# Minibinder mutations against a Clostridium perfringens PPC domain-containing protein

Target, a PPC domain-containing protein from Clostridium perfringens: MEIIECLYSIDIQNPSDLNIVVENLDNIKMNWLLYSADDLSNYVDYANVGGNKLSNTCKLNPGKYYLCVYQFENSGTGNYTVNLQNK

Starting minibinder: FFFGLGVFGIFLFDDNGNPLEVDASITIYDIDDDDDDKKKYNLKIDITIKKGDKTLTRTIYLDVDIDKKNLTITITVTKRSKSYKDIVDFVNQ

Computed backbone of the complex, before any changes:
């Protein structure tokens, strides 16, 4: 069972390289997916750097996106950070 | 570009992949502690999960730090009232 904790909306106005870092502070089983609002059936990006700093720099055209941060398995309670920075 | 901060929902799925009924409400507390380049918010997200006549309420607290100078948004989950296991046990009882 996977539980999507929060969807974070991101509005991109100009073509951008967006650096997304989700830091796992408490060693829980978690990851993230990025969706375009235009197609919620398929993710457009994901963390390609693993470990406790799950990250990618995502090449995004203008549009609305949802960052889905989720926890899987019975991994307990933990905290994380989400850092978004335009490169 | 703009970063929009919104929480559109919490999605829970049973073992068959079917979505559960979940409602969420968000309370935003402005923290007026900034210079012009930084904004801080506290968010409280109250989540109600329904299964039949039973409900489970979960609260998530977020700190949001926006640094306009560095074009950075940092979101920290500071507290949860229920664990993943608590939710899974509620769904599977």
């Amino acid at each position: 069972m996977e539980i999507i904790e929060c969807l974070y909306s991101i509005d991109i106005q100009n073509p951008s390289d967006l650096n997304i870092v989700v830091e796992n502070l408490d060693n829980i089983k978690m990851n993230w997916l990025l969706y375009s609002a235009d197609d919620l059936s398929n993710y457009v990006d994901y963390a390609n750097v693993g470990g406790n700093k799950l990250s990618n720099t995502c090449k995004l055209n203008p549009g609305k996106y949802y960052l889905c941060v989720y926890q899987f398995e019975n991994s307990g309670t933990g905290n994380y950070t989400v850092n978004l920075q335009n490169k | 570009f703009f970063f929009g901060l919104g929480v559109f929902g919490i999605f829970l799925f049973d073992d068959n992949g079917n979505p559960l009924e979940v409602d969420a409400s968000i309370t935003i507390y402005d923290i007026d502690d900034d210079d012009d380049d930084k904004k801080k918010y506290n968010l409280k997200i109250d989540i109600t999960i329904k299964k039949g006549d039973k409900t489970l309420t979960r609260t998530i607290y977020l700190d949001v730090d926006i640094d306009k100078k560095n074009l950075t948004i940092t979101i920290t989950v500071t507290k949860r009232s229920k664990s993943y296991k608590d939710i899974v046990d509620f769904v599977n009882q």

All structures and binding changes were computed by a model that assessed each variant's interface; none was measured.

## Phe2Gln + Phe11Val

Phe2Gln + Phe11Val left predicted binding unchanged, and the starting design remained the running best. In the N-terminal loop, Gln2 kept the backbone hydrogen bond to target Asp11 but stopped packing against Gln13. In strand 2, Phe11 had bonded to the backbone of target Ile4 and packed against Ile4 and Leu7, whereas the smaller Val11 only grazed Ile4.

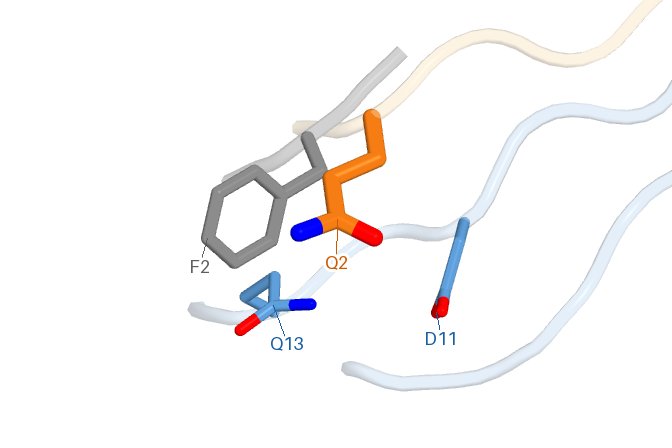
Phe2Gln, with the old side chain in gray, the new one in orange and target Asp11 and Gln13 in blue. The close-ups each come from a single predicted structure, whose polar contacts are dashed; the text counts only contacts that most of the models share.

## Phe11His

With Phe11His, predicted affinity fell. His11 retained both contacts with target Ile4 but lost Leu7. Because the valine mutant had lost Leu7 at no net cost, the likelier problem was a polar ring beside hydrophobic side chains.

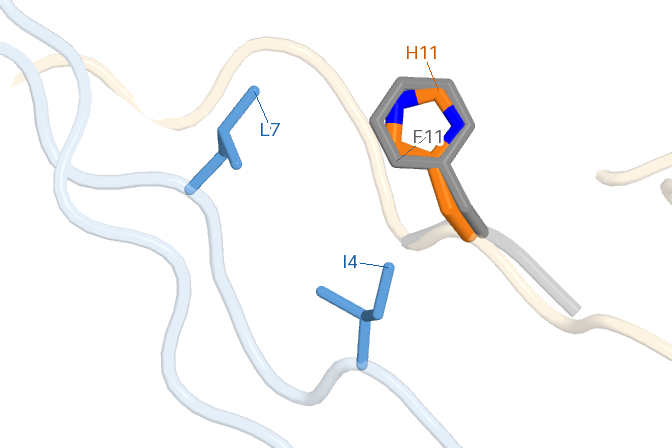
Phe11His beside target Ile4 and Leu7.

## Phe3Leu

Predicted binding was unchanged by Phe3Leu, which was not kept. In strand 1, Phe3 had rested against target Ile10, Leu18 and Leu84, while Leu3 made only marginal contact with Ile10. New packing between binder Phe8 and target Leu7 may have compensated.

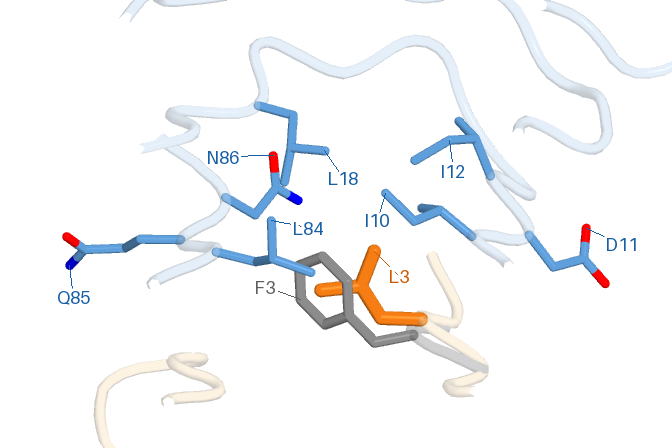
Phe3Leu with target Ile10, Leu18 and Leu84.

## Leu12Ala

The Leu12Ala mutant was predicted to bind about as well as the running best and was set aside. Leu12, in strand 2, had packed against target Ile3, and Ala12 merely brushed Glu2 and Ile3. The leucine's packing therefore appeared dispensable.

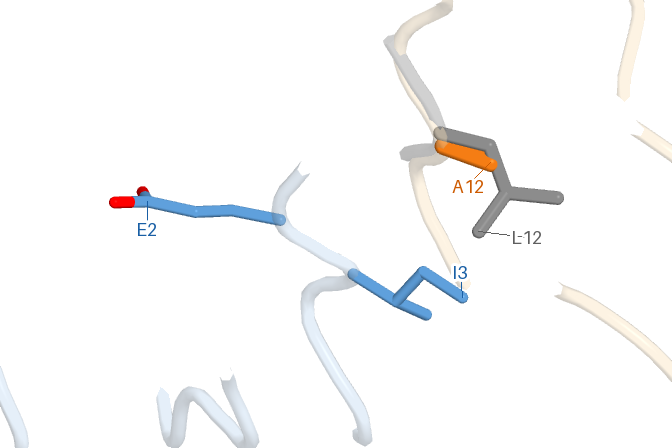
Leu12Ala near target Glu2 and Ile3.

## Phe1Tyr + Val88Leu

Phe1Tyr + Val88Leu reduced predicted binding. Tyr1 lay against target Asn86, as Phe1 had. In the helix, Leu88 preserved the contact with target Met1 and also reached Asn74. Binder Phe8 gained contacts with target Leu7, but Phe2 lost its backbone bond to Asp11. Neither mutation could be singled out.

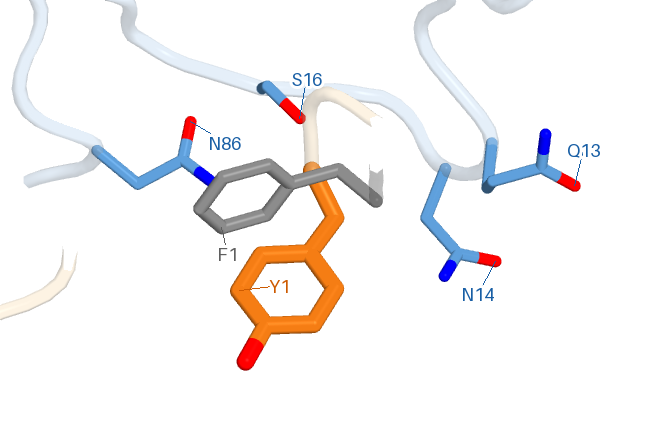
Phe1Tyr with target Gln13, Asn14, Ser16 and Asn86.

## Ile45Trp + Ile75Phe

The Ile45Trp + Ile75Phe mutant was predicted to bind worse and could not be placed reliably on the target. Ile45, in strand 4, had scarcely met target Cys6. Ile75, in strand 6, had packed against target Tyr8 and Val82 and bonded to the Val82 backbone. Either larger ring may have crowded the fold or the interface.

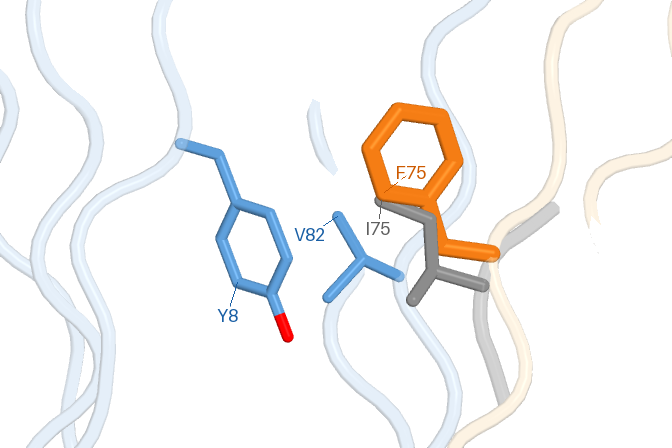
Ile75Phe beside target Tyr8 and Val82.

## Phe8Gly + Tyr84Phe

Predicted affinity fell with Phe8Gly + Tyr84Phe, and the binding arrangement became uncertain. Phe8, in strand 1, had lightly touched target Leu7, and Tyr84, in the helix, had packed against Ile3, Gln71 and Phe72. Glycine could have loosened the strand, although its effect was not separated from that of the lost hydroxyl.

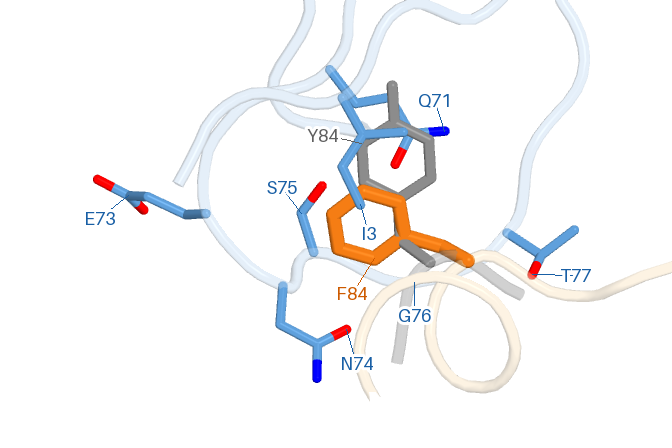
Tyr84Phe with target Ile3, Gln71, Glu73 and Asn74.

## Asn70Val

Asn70Val sharply reduced predicted binding and gave no dependable model of the complex. Asn70, in the loop before strand 6, had made only slight contact with target Gln85, too little to explain the loss. Valine may have disfavored a turn that asparagine adopts readily.

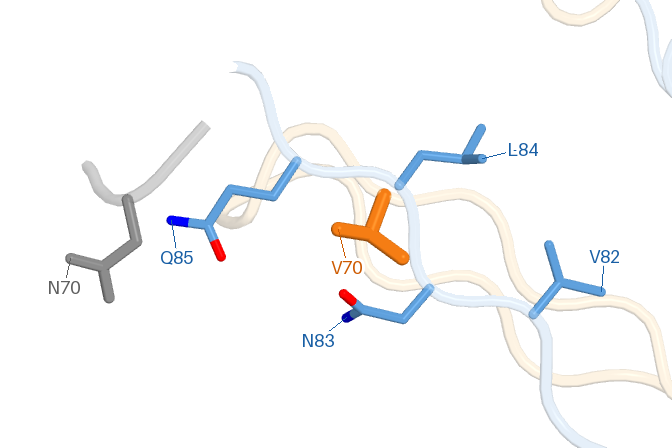
Asn70Val, laid onto the earlier design's pose, near target Asn83, Leu84 and Gln85.

## Ile75Gln + Tyr84Met

Ile75Gln + Tyr84Met lowered predicted affinity, again leaving the binder's placement in doubt. Glutamine put a polar group where isoleucine had met target Tyr8 and Val82, and methionine removed the ring next to Ile3, Gln71 and Phe72. Either could have contributed.

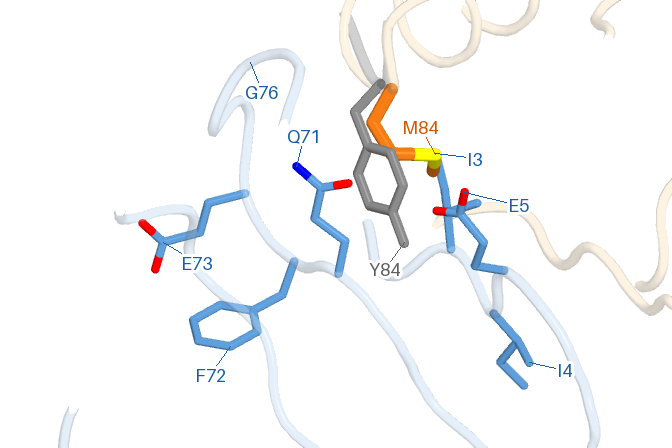
Tyr84Met, laid onto the earlier design's pose, with target Ile3, Gln71 and Phe72.

## Gly4Thr

Gly4Thr improved predicted binding and became the running best. Gly4, in strand 1, had hydrogen-bonded to target Ser9 through its backbone. Thr4 paired backbone to backbone with Ser9 and also packed against it, although binder Phe11 lost its bond to target Ile4. Threonine favors an extended backbone and may have steadied the strand pairing.

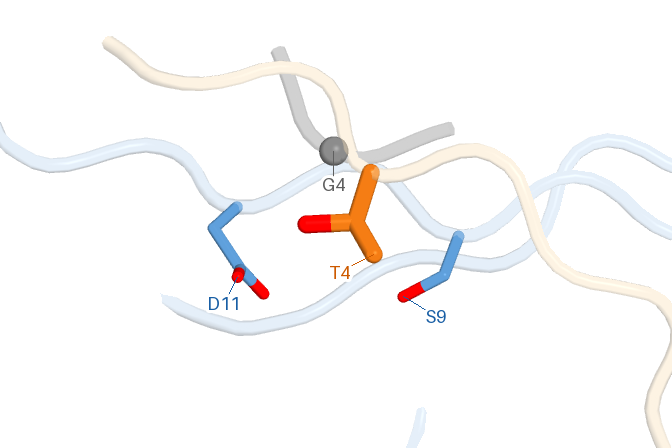
Gly4Thr beside target Ser9 and Asp11.

## Ile47Thr + Thr78Ser

Predicted affinity rose greatly with Ile47Thr + Thr78Ser, and both mutations were carried forward. In strand 4, Thr47 lost isoleucine's faint contact with target Glu5. In strand 6, Ser78 skimmed target Asn79 just as threonine had. Elsewhere, binder Phe2 moved its backbone bond from target Asp11 to Gln13 and packed against Asn14 and Asn86. The local contacts did not explain the gain, which may have been indirect.

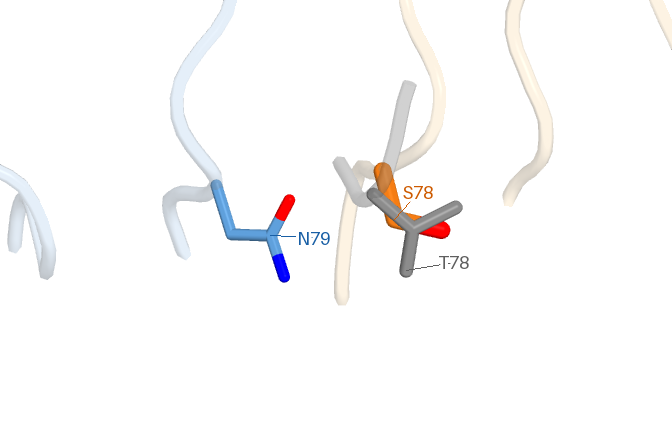
Thr78Ser next to target Asn79.

## Tyr84Lys

The Tyr84Lys mutant was predicted to bind better and became the running best. Tyr84 had by then been packing against target Ile3, Gln71, Glu73 and Asn74. Lys84 instead hydrogen-bonded to the Gln71 backbone and packed against Asn74, and both it and binder Lys85 formed backbone bonds with Asn74. A flexible, polar side chain apparently let the helix engage this polar loop more closely.

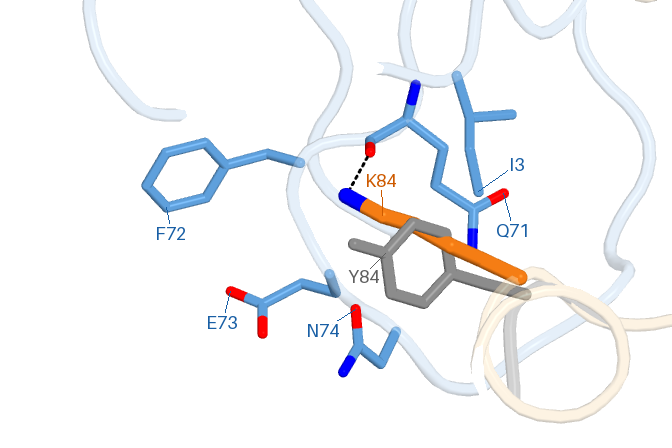
Tyr84Lys with target Ile3, Gln71, Glu73 and Asn74.

## Leu12Phe + Ser78Thr

Leu12Phe + Ser78Thr strongly reduced predicted binding. Phe12 still packed against target Ile3, and the restored Thr78 gained a backbone hydrogen bond to Asn79. However, binder Leu5, Ile10 and Thr72 lost their packing against target Leu84, Ile3 and Gln85, respectively, suggesting a wider shift.

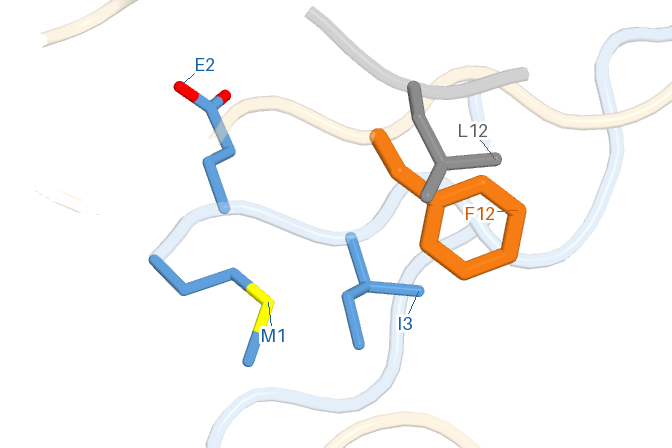
Leu12Phe beside target Met1, Glu2 and Ile3.

## Val88Gln

Val88Gln lowered predicted affinity. Gln88 kept the packing against target Met1 and added a hydrogen bond to Asn74, while binder Thr72 lost contact with target Gln85. The earlier leucine had also reached Asn74 in a mutant that fared worse, so a compact side chain may fit best here.

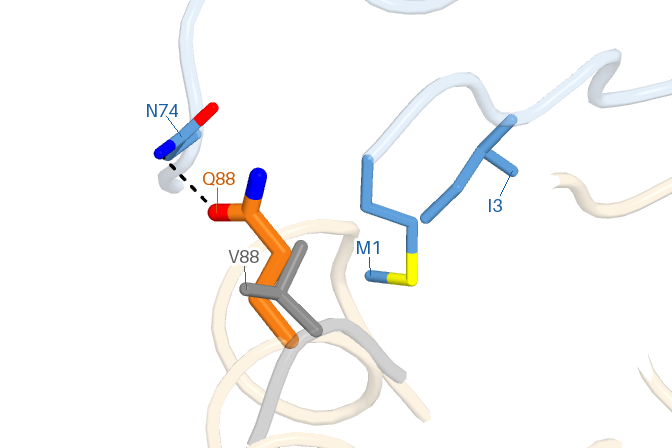
Val88Gln with target Met1, Ile3 and Asn74.

## Val77Gln

The Val77Gln mutant was predicted to bind far worse. Like valine, Gln77 packed against target Tyr80 and bonded to its backbone, but binder Ile10 and Phe11 stopped packing against target Ile3 and Ile4. A long, polar side chain in strand 6 may have disturbed the neighboring hydrophobic surface.

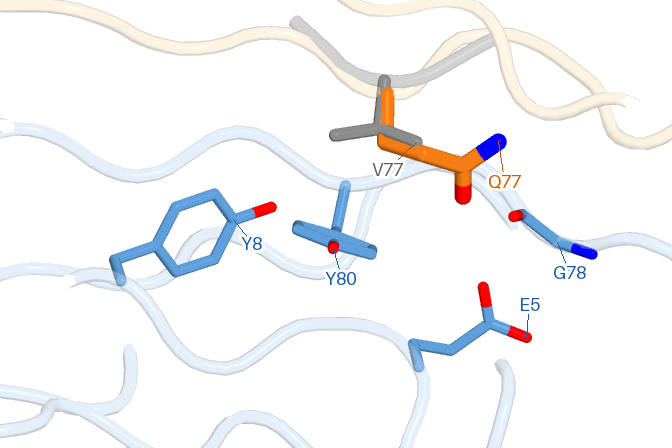
Val77Gln near target Glu5, Tyr8 and Tyr80.

## Phe2Pro + Phe13Met

Predicted affinity fell steeply with Phe2Pro + Phe13Met. Pro2, which has no backbone NH, lost the hydrogen bonds to target Gln13 and Asn86 and the packing against Asn14. In strand 2, Phe13 had bonded to the backbone of target Glu2 and packed against Ile4. Met13 bonded to Ile4 instead, and binder Phe11 to target Cys6, suggesting that the strand pairing had slipped by two residues.

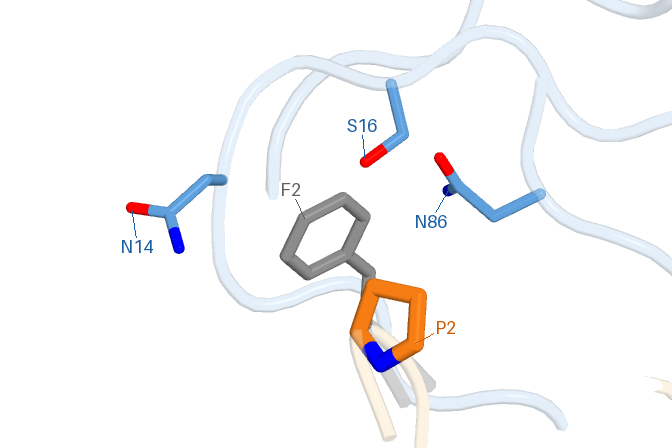
Phe2Pro with target Asn14, Ser16 and Asn86.

## Leu12Phe

Leu12Phe alone greatly reduced predicted binding, so it could account for the loss seen when it was paired with Ser78Thr. The ring packed against target Ile3, as leucine had, but binder Ile10 again lost its own contact with Ile3. Since alanine had been tolerated in the starting design, excess bulk was the probable cause.

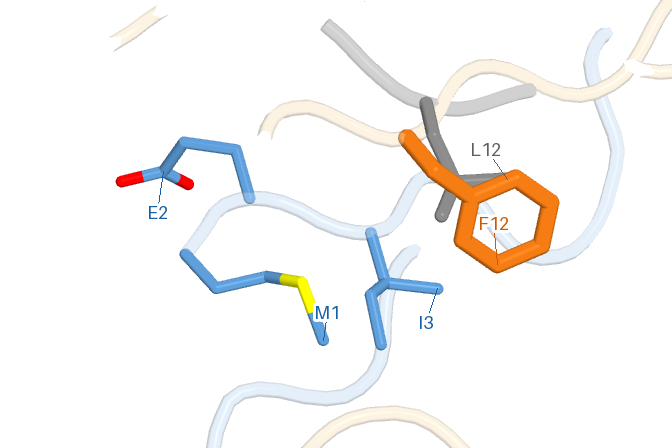
Leu12Phe, as a single mutation, with target Met1, Glu2 and Ile3.

## Phe13Arg

With Phe13Arg, the binder was predicted to bind much worse. Arg13 formed a salt bridge with target Glu2 but gave up the backbone bond to that residue and the packing against Ile4. The charge pair seemed a poor substitute for strand pairing and hydrophobic contact.

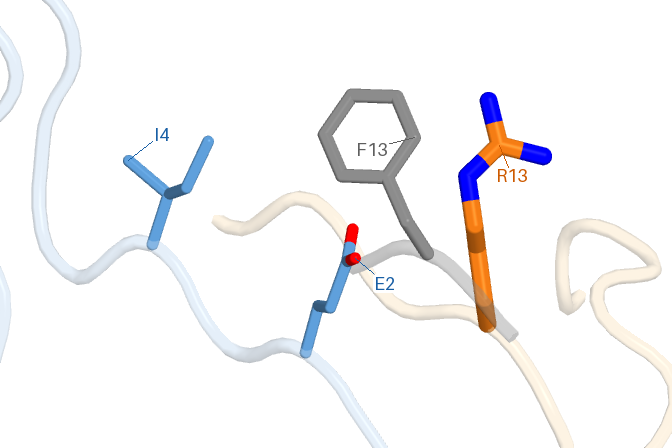
Phe13Arg beside target Glu2 and Ile4.

## Phe8Arg

Phe8Arg caused a large fall in predicted affinity. In the running best, Phe8 packed against target Leu7, Tyr8 and Ser9, whereas Arg8 retained only the backbone bond to Leu7. This largely uncharged surface probably favored a ring, consistent with the earlier glycine mutant.

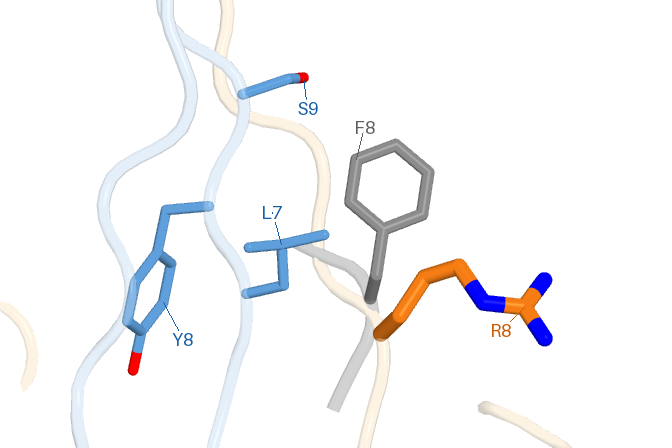
Phe8Arg with target Leu7, Tyr8 and Ser9.

## Final design

The best design carried Gly4Thr + Ile47Thr + Thr78Ser + Tyr84Lys. It was predicted to bind far better than the starting design, with a confidently modelled interface.

Final sequence: FFFTLGVFGIFLFDDNGNPLEVDASITIYDIDDDDDDKKKYNLKIDTTIKKGDKTLTRTIYLDVDIDKKNLTITITVSKRSKSKKDIVDFVNQ

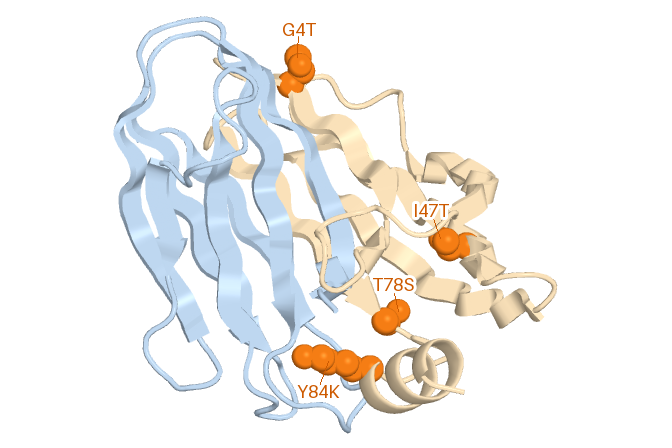
The final complex, with the target in pale blue, the binder in pale orange and the side chains that differ from the start as orange spheres.

## What the predictions favored

The predictions favored a binder that paired its backbone with two target segments. Binder strands 1 and 2 ran along target Glu2 to Asp11, and strand 6 ran along Tyr80 to Asn86. Over these strands, the preferred side chains were mostly hydrophobic: binder Phe8 against target Leu7 and Tyr8, Phe11 and Phe13 against Ile4, Ile75 against Tyr8 and Val82, and Val77 against Tyr80. The evidence for Ile75 came only from double mutants.

Polar side chains suited specific sites. Threonine was favored over glycine at binder position 4, and lysine over tyrosine at 84, beside target Gln71 and Asn74. Binder Arg58 and Arg80 formed salt bridges with target Glu5 but were never varied, and Thr47 and Ser78 were supported only as a pair.

The predictions disfavored polar or charged replacements at binder positions 8, 11, 13 and 77, a bulky ring at 12, a longer side chain at 88 and valine at 70. An added hydrogen bond or salt bridge generally did not help when packing or strand pairing was lost with it.